A lone tryptophan lies among the strands of this binding site, in the company of phenylalanines, tyrosines and positively charged side chains. The target is a bacterial protein of the nuclear transport factor 2 family, and its partner is a 91-residue minibinder.

Target: MTHSLLVPVFAASVLLASCSSTNVAPSPDPRAELLALHEEAMRAHRESSADLLLRADAPDYVSANRGQITQPSLDVRRERFRQYLGTTRFSEYIDVVPPIVRVSDDGSLGWVIVQVRATGVQTTQEGGSKPLAFESAWIELYERREGSWYRIGNVSNFRP

Starting design: MEKKKLYEFEYKGNKKYLLIIKDEKGKYKLKLYDEKGEEIEIEALNPSFFLIEIKGDEYFDDFYGNYHALDNKEYYYLAMKVFDAVDKFLE

In silico complex, binder last:
């Protein structure tokens, strides 16, 4: 009868065995992960939350649209989206078609192609309200970095 | 503190002049002039210039790089030039 069975090898073993969370469970489908990130971004618009919208954005995020490349810093993006979402209240911000989700063969890159209809109101700087309605489509680009997906850029188009 | 900058750009082969003002209360004003110095009606409706009105028609910058013509497209490309200047002003 040895005391080593009572010793906290049990406690250490319990910590390692409570890492039963380390049991090899199937990894989440990367397409489902990207769809969930898109759904989170959609919800961020409906909730007017810039922090939620930018949660997965990479610091090296790049937009390409209108024949121009823009790469504002995360701080600049955060402030501009706080003002945009802080003065906008969406009554509708929805996918008009099912999102198209693709992942590279090695799982390191992904992209989500969406078409969104938005309806809402904006507060003007004089305190009034103006209706806002538009449709837009874009490709959001993702890169897997150290086990997490980051938004690294977009290409977007607007339907007048 | 008040911030004020004048921007010059070309539109349809003619110079335009855009004055952007952020006043002491943080409100934005736009003044747009043609090549002859005559004023073109313009207004910033939203504090960060992503909703503007040009001659009664509304234009929107969604910060994803899309410019939206909410009423009609007549001044769509002029609105693009205005939003490009706004981006510089906000840097």
């Amino acid at each position: 009868m040895t005391h080593s069975l009572l010793v906290p090898v049990f406690a250490a073993s319990v910590l390692l065995a409570s890492c039963s969370s380390t049991n090899v469970a199937p990894s989440p489908d990367p397409r489902a992960e990207l769809l969930a990130l898109h759904e989170e971004a959609m919800r961020a618009h409906r909730e007017s939350s810039a922090d939620l919208l930018l949660r997965a954005d990479a610091p090296d995020y790049v937009s390409a649209n209108r024949g121009q490349i823009t790469q504002p810093s995360l701080d600049v993006r955060r402030e501009r989206f706080r003002q945009y979402l802080g003065t906008t209240r969406f009554s509708e911000y929805i996918d008009v078609v099912p999102p198209i989700v693709r992942v590279s063969d090695d799982g390191s890159l992904g992209w989500v192609i969406v078409q969104v209809r938005a309806t809402g109101v904006q507060t003007t700087q004089e305190g009034g309200s103006k209706p806002l309605a538009f449709e837009s489509a874009w490709i959001e680009l993702y890169e897997r970095r150290e086990g997490s997906w980051y938004r690294i850029g977009n290409v977007s188009n607007f339907r007048p | 503190m008040e911030k004020k900058k004048l921007y010059e750009f070309e539109y349809k082969g003619n110079k335009k002049y855009l004055l952007i003002i952020k006043d002491e209360k943080g409100k934005y004003k736009l003044k747009l002039y043609d090549e002859k110095g005559e004023e073109i009606e313009i207004e910033a409706l939203n504090p960060s210039f992503f909703l503007i009105e040009i001659k009664g028609d509304e234009y929107f910058d969604d910060f994803y790089g899309n410019y939206h013509a909410l009423d009609n497209k007549e001044y769509y490309y002029l609105a693009m030039k205005v939003f490009d200047a706004v981006d510089k002003f906000l840097e």

Every structure and every verdict on binding here comes from computation, not measurement. Each variant is built from and compared with the working design, the best so far, and its replacements are kept only if it ranks better.

## Variant 1: Y67F + D87S

Binder Tyr67 hydrogen-bonds to target Arg66, and Asp87 forms a salt bridge with target Arg80. With both replaced, the ranking is about unchanged. Phe67 only grazes target Phe158, as Ser87 does Arg80, so both bonds appear dispensable here.

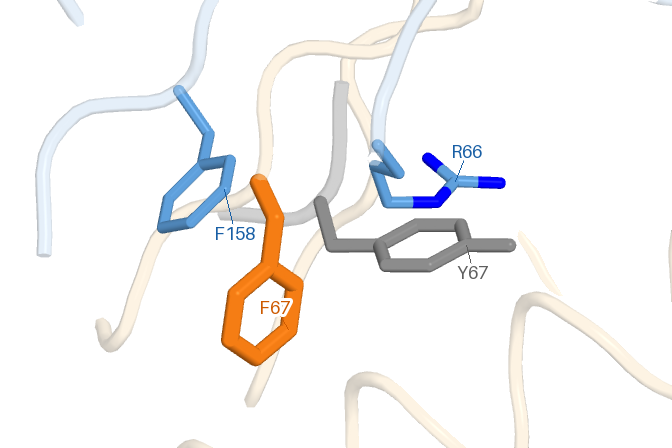
Y67F beside target Arg66 and Phe158, with the old side chain gray, the new one orange and target residues blue. Each close-up shows one of several predicted models, with close polar atoms joined by dashes; only those that persist from model to model count as bonds in the text.

## Variant 2: F63E + Y64H

In a binder loop, Phe63 rests against target Arg80, Phe81 and Tyr84, while Tyr64 hydrogen-bonds to target His45. This variant ranks better and becomes the working design. Glu63 hydrogen-bonds to target His45 and Tyr93, and His64 meets the target's tryptophan, Trp138. Smaller polar side chains may suit this partly polar patch, though neither replacement can be credited alone.

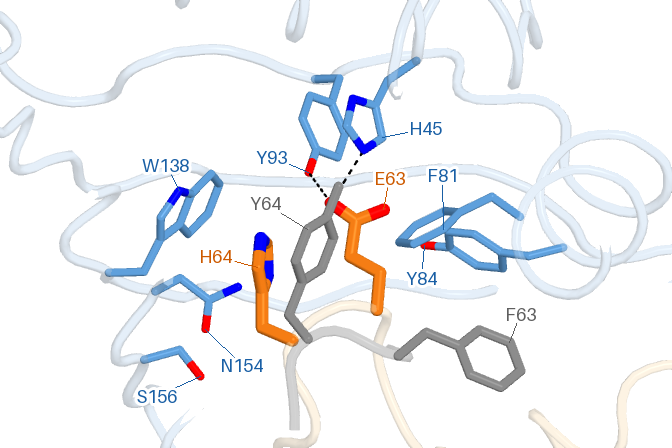
F63E + Y64H among target His45, Phe81, Tyr84, Tyr93 and Trp138.

## Variant 3: S48A + F50N + L51S

Binder Ser48 touches target Gln83, Phe50 lies against target Arg80 and Tyr84, and Leu51 against target Lys130. The result is expected to be a far stronger binder, and all three replacements are kept. Ala48 holds its contact, Asn50 makes little, and Ser51 hydrogen-bonds to target Lys130. Binder Glu63 trades its hydrogen bonds for a salt bridge with target Arg80, so the gain may reflect better polar pairing.

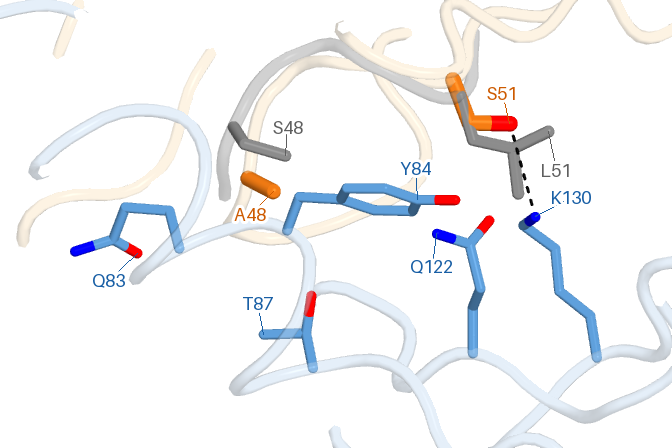
S48A + L51S near target Gln83, Tyr84, Gln122 and Lys130.

## Variant 4: N66T + D84H

Binder Asn66 lightly touches target Ser136 and Ser156, while Asp84, in the helix, pairs with target Arg66. The variant ranks far worse. Thr66 makes only faint contacts, and His84 still bonds to target Gln68 but forms no salt bridge. The lost charge, or a branched side chain in the loop, could be responsible.

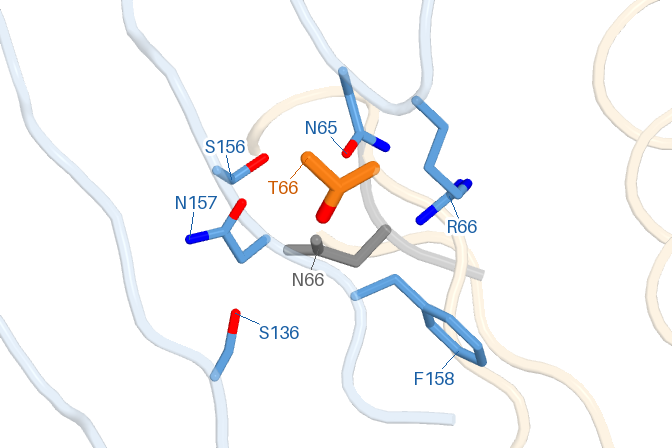
N66T beside target Asn65, Arg66, Ser136 and Ser156.

## Variant 5: P47S + E63V

Binder Pro47 nestles against target Thr87 and Thr123 to Gln125, and Glu63 pairs with target Arg80. A much weaker binder is expected. No reliable pose emerges, so contacts cannot explain the drop.

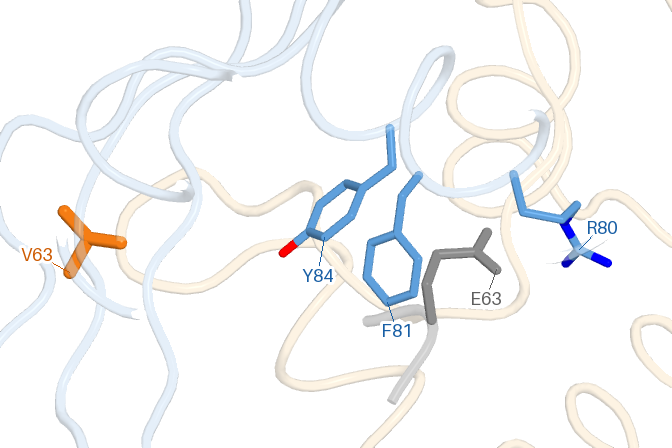
E63V laid onto the working design's pose, with target Arg80, Phe81 and Tyr84.

## Variant 6: H64Y + Y76H

Binder His64 now hydrogen-bonds to target His45, and Tyr76 leans on target Phe158 from the helix. This pair ranks much worse. Tyr64 touches target His45 without bonding to it, and His76 has no lasting contact. Either loss may matter.

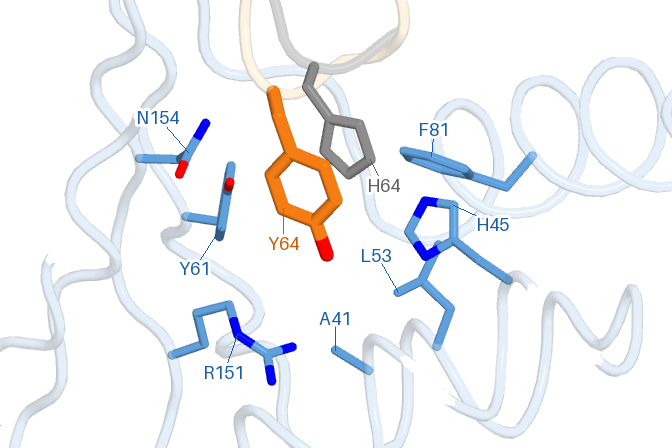
H64Y among target His45, Leu53, Phe81 and Asn154.

## Variant 7: S51I + L90G

Binder Ser51 hydrogen-bonds to target Lys130, and Leu90 rests on target Arg80. The variant is expected to be a far weaker binder. Its placement is uncertain, but isoleucine lacks serine's hydroxyl and glycine tends to destabilize helices, so both are plausible causes.

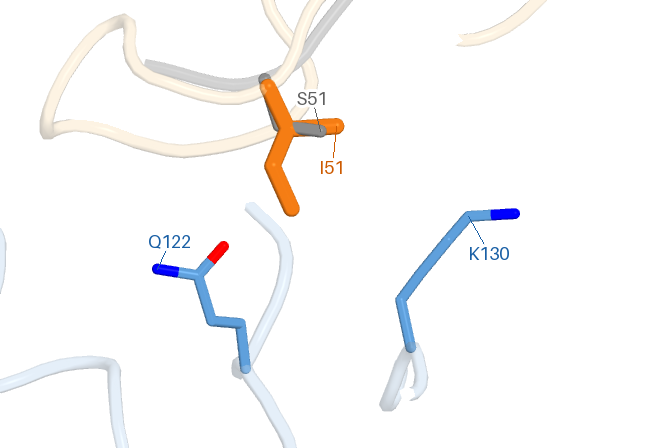
S51I with target Gln122 and Lys130.

## Variant 8: L45N + N46Y + S51Q

The backbone of binder Leu45 bonds to that of target Gln125, Asn46 brushes the same stretch, and Ser51 bonds to target Lys130. Together these replacements rank far worse. Tyr46 takes over the backbone bond, Asn45 bonds to target Gln122, and Gln51 makes only glancing contacts. The binder loop seems to have slipped along the target.

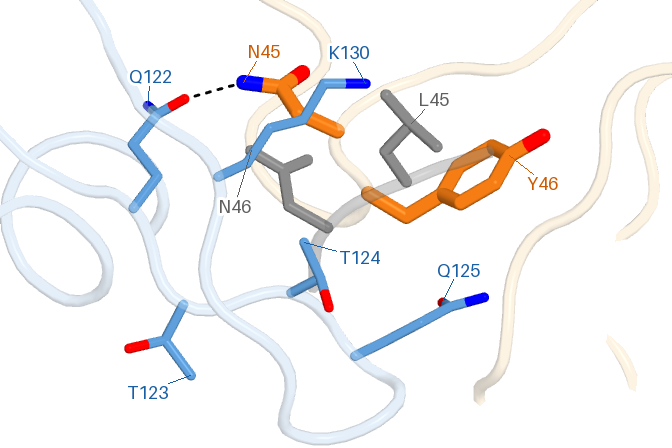
L45N + N46Y beside target Gln122 to Gln125 and Lys130.

## Variant 9: F60L + G65S + Y67R

Binder Phe60 sits among target Tyr84, Gln122, Leu132 and Phe134, while Tyr67 and the Gly65 backbone bond to target Arg66. The prediction is a much weaker binder, with no dependable pose. Leucine may underfill the pocket, serine may crowd the loop, or the two arginines may repel.

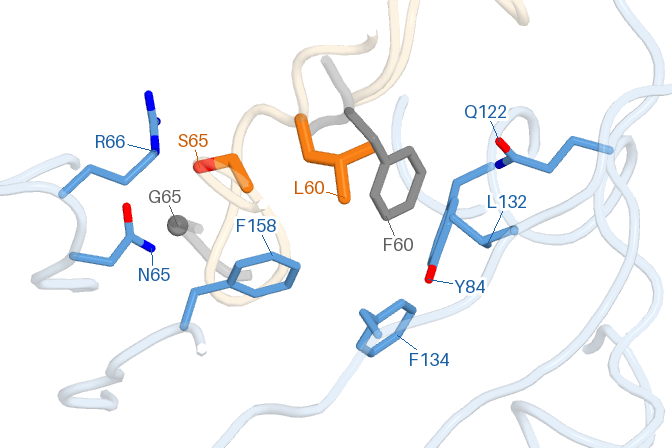
F60L + G65S with target Arg66, Tyr84, Leu132 and Phe134.

## Variant 10: F49L + E58R

Binder Phe49 has no lasting target contact, whereas Glu58, on a strand, forms a salt bridge with target Lys130. The variant ranks better, and both replacements join the working design. Leu49 stays off the interface, Arg58 hydrogen-bonds to the backbone of target Pro131, and binder Tyr77 reaches target Pro160. These contacts may outweigh the lost salt bridge, although Leu49 could help indirectly.

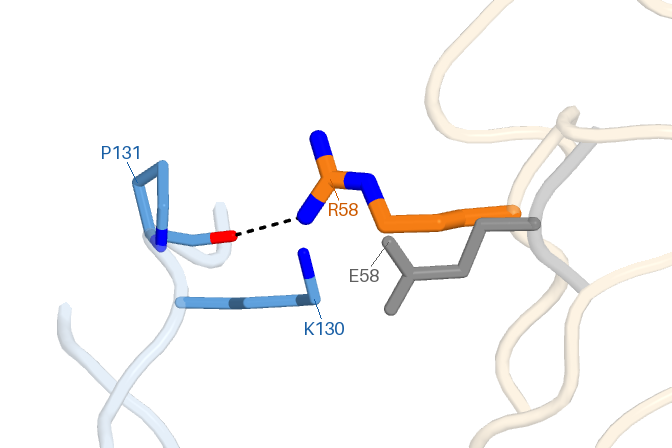
E58R beside target Lys130 and Pro131.

## Variant 11: P47L + Y67Q

Binder Pro47 touches target Thr87 and Gln125, and Tyr67 lies along target Arg66. Replacing both gives a design that ranks far worse and cannot be placed reliably. Since phenylalanine was tolerated at binder position 67, losing the ring may contribute.

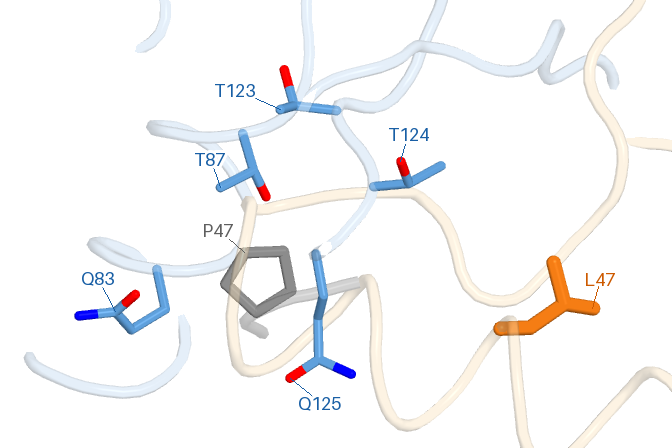
P47L laid onto the working design's pose, near target Gln83, Thr87 and Gln125.

## Variant 12: P47H + L70V

Binder Pro47, against target Thr87 and Gln125, changes along with Leu70, which touches target Leu132. A far weaker binder is expected. Valine may be too short for that contact, but there is no trustworthy pose to show it.

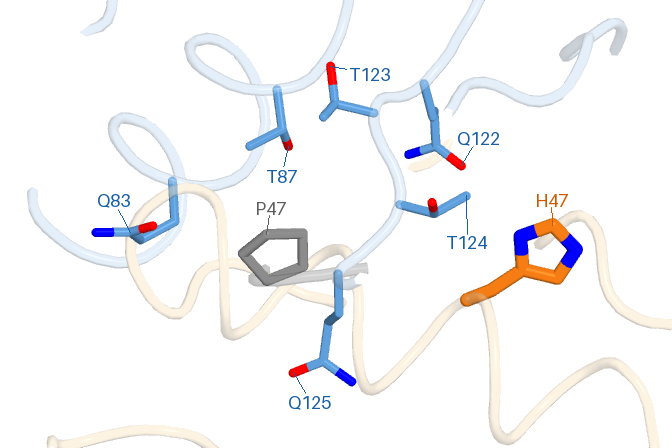
P47H laid onto the working design's pose, near target Thr87 and Gln122 to Gln125.

## Variant 13: L45S + P47Y + E63Y

Binder Leu45 and Pro47 both meet target Gln125, and Glu63 pairs with target Arg80. The variant ranks about level, so the working design stands. Ser45 keeps the backbone bond, Tyr47 also bonds to target Gln125, and Tyr63 hydrogen-bonds to target Arg80. The new bonds may offset the losses, and neither proline nor glutamate is indispensable.

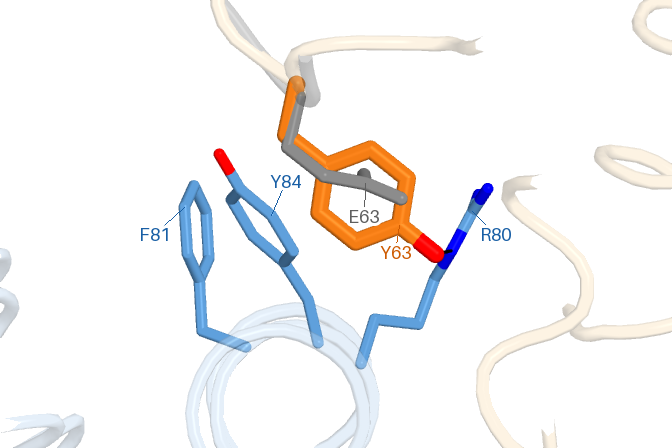
E63Y against target Arg80, Phe81 and Tyr84.

## Variant 14: A44K + E53K

Binder Ala44 bonds through its backbone to target Gln125, and Glu53 just reaches target Lys130. With two lysines the design ranks much worse, and its pose is unresolved. Repulsion from target Lys130 is one possibility, though binder Arg58 is accepted nearby.

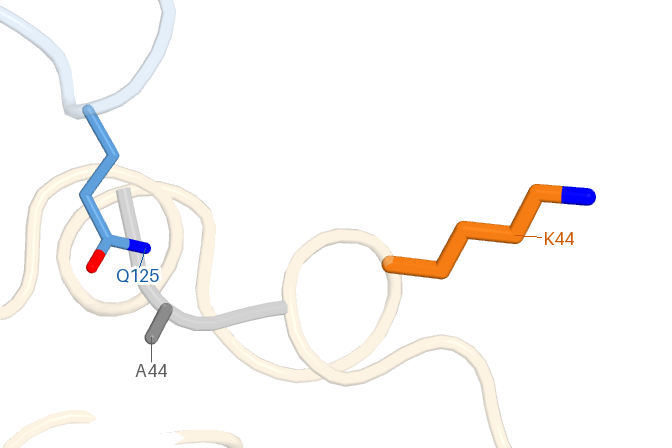
A44K laid onto the working design's pose, with target Gln125.

## Variant 15: A44I + F60Y + D62E

Binder Ala44 bonds to target Gln125, Phe60 fills its largely hydrophobic pocket, and Asp62 meets target Phe134 and Ser136. This is expected to be a far weaker binder. It docks differently, with the Ile44 backbone bonded to target Gln122 and neither Tyr60 nor Glu62 in steady contact. The three larger side chains may not fit the original pose together.

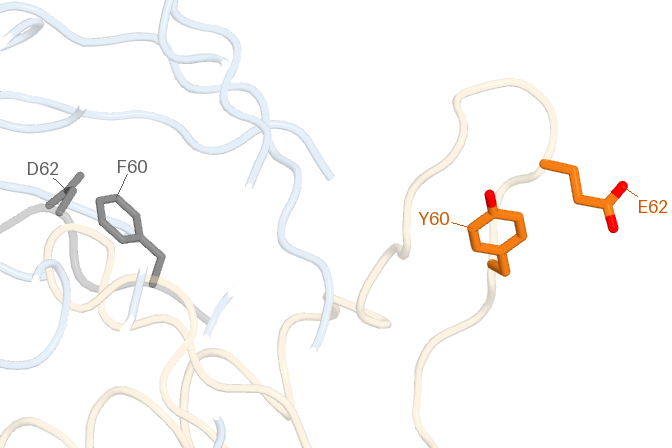
F60Y + D62E, with the old binder laid onto the variant's pose and no target residues drawn.

## Variant 16: F60K + G65V

Binder Phe60 occupies the pocket by target Phe134, and the Gly65 backbone bonds to target Arg66 and Ser156. The variant ranks far worse. In an altered pose, Lys60 finds no steady partner and Val65 merely skims target Ala133. Burying a charge is probably costly, and valine may not fit where glycine does.

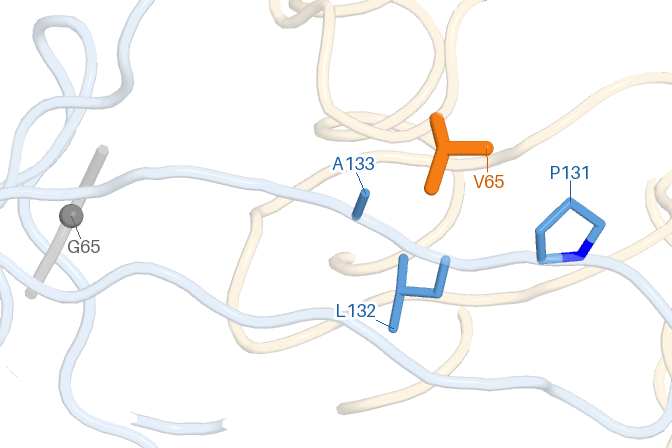
G65V near target Pro131, Leu132 and Ala133, with the old binder laid onto the variant's pose.

## Variant 17: N46D + L90I

Binder Asn46 lightly touches target Thr87 and Gln122 to Gln125, and Leu90 rests on target Arg80. A weaker binder is expected. Asp46 gains a hydrogen bond to target Gln122 and Ile90 keeps its contact, but binder Asp87 loses its salt bridge. That bridge seemed dispensable in variant 1, so the contacts offer no clear explanation.

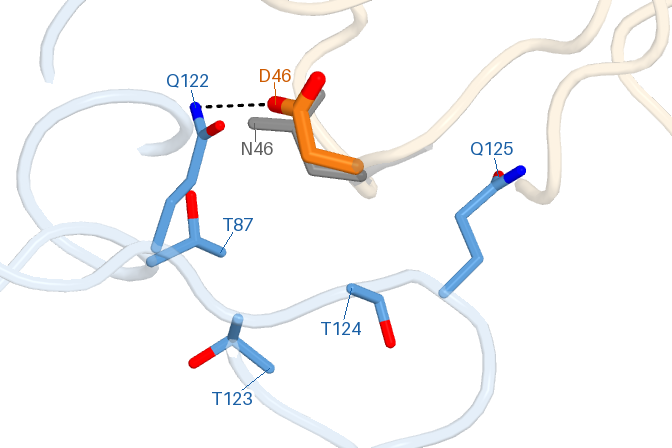
N46D beside target Thr87 and Gln122 to Gln125.

## Variant 18: F60Y + Y76W

Binder Phe60 sits in its pocket, and Tyr76 covers target Phe158 and Pro160. The enlarged pair ranks worse. Both rings keep their partners and Tyr60 adds a hydrogen bond to target Tyr84, but binder Asp61 switches arginines and Asp62 lets go of target Phe134 and Ser136. The extra bulk may disturb neighboring contacts.

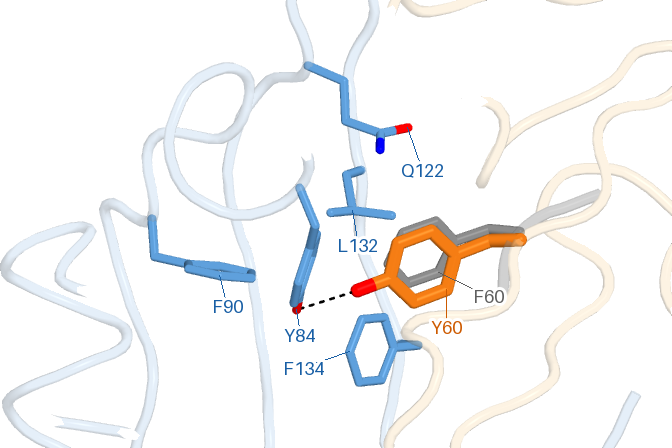
F60Y among target Tyr84, Phe90, Gln122, Leu132 and Phe134.

## The final design and its site

The best design is variant 10, which carries S48A + F49L + F50N + L51S + E58R + F63E + Y64H. It ranks far better than the start, and its interface is predicted with confidence.

Final design: MEKKKLYEFEYKGNKKYLLIIKDEKGKYKLKLYDEKGEEIEIEALNPALNSIEIKGDRYFDDEHGNYHALDNKEYYYLAMKVFDAVDKFLE

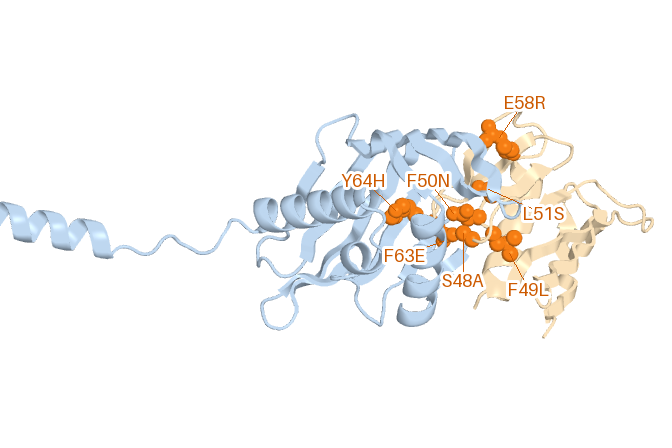
The final complex, with the target pale blue, the binder pale orange and side chains that differ from the start as orange spheres.

The predictions favor an interface built around binder positions 60 to 67. Phe60 fills the pocket formed by target Tyr84, Gln122, Leu132 and Phe134. Asp62 and Asn66 hydrogen-bond to target Ser136, glutamate or tyrosine at 63 engages target Arg80, and His64 bonds to target His45 beside Trp138. Glycine at 65 lets the backbone approach closely, and an aromatic ring appears preferable at 67.

Around this core, they favor backbone bonds from binder positions 44 and 45 to target Gln125, small side chains at 48, 50 and 51, and tyrosine at 76 over target Phe158 and Pro160. Binder Asp84 complements target Arg66, while Arg58 reaches the target's backbone.

They disfavor replacing binder Phe60 or Gly65 and enlarging positions 44 or 51, although each of these changes was tested only alongside others. An added hydrogen bond is also best judged by what happens to the contacts around it.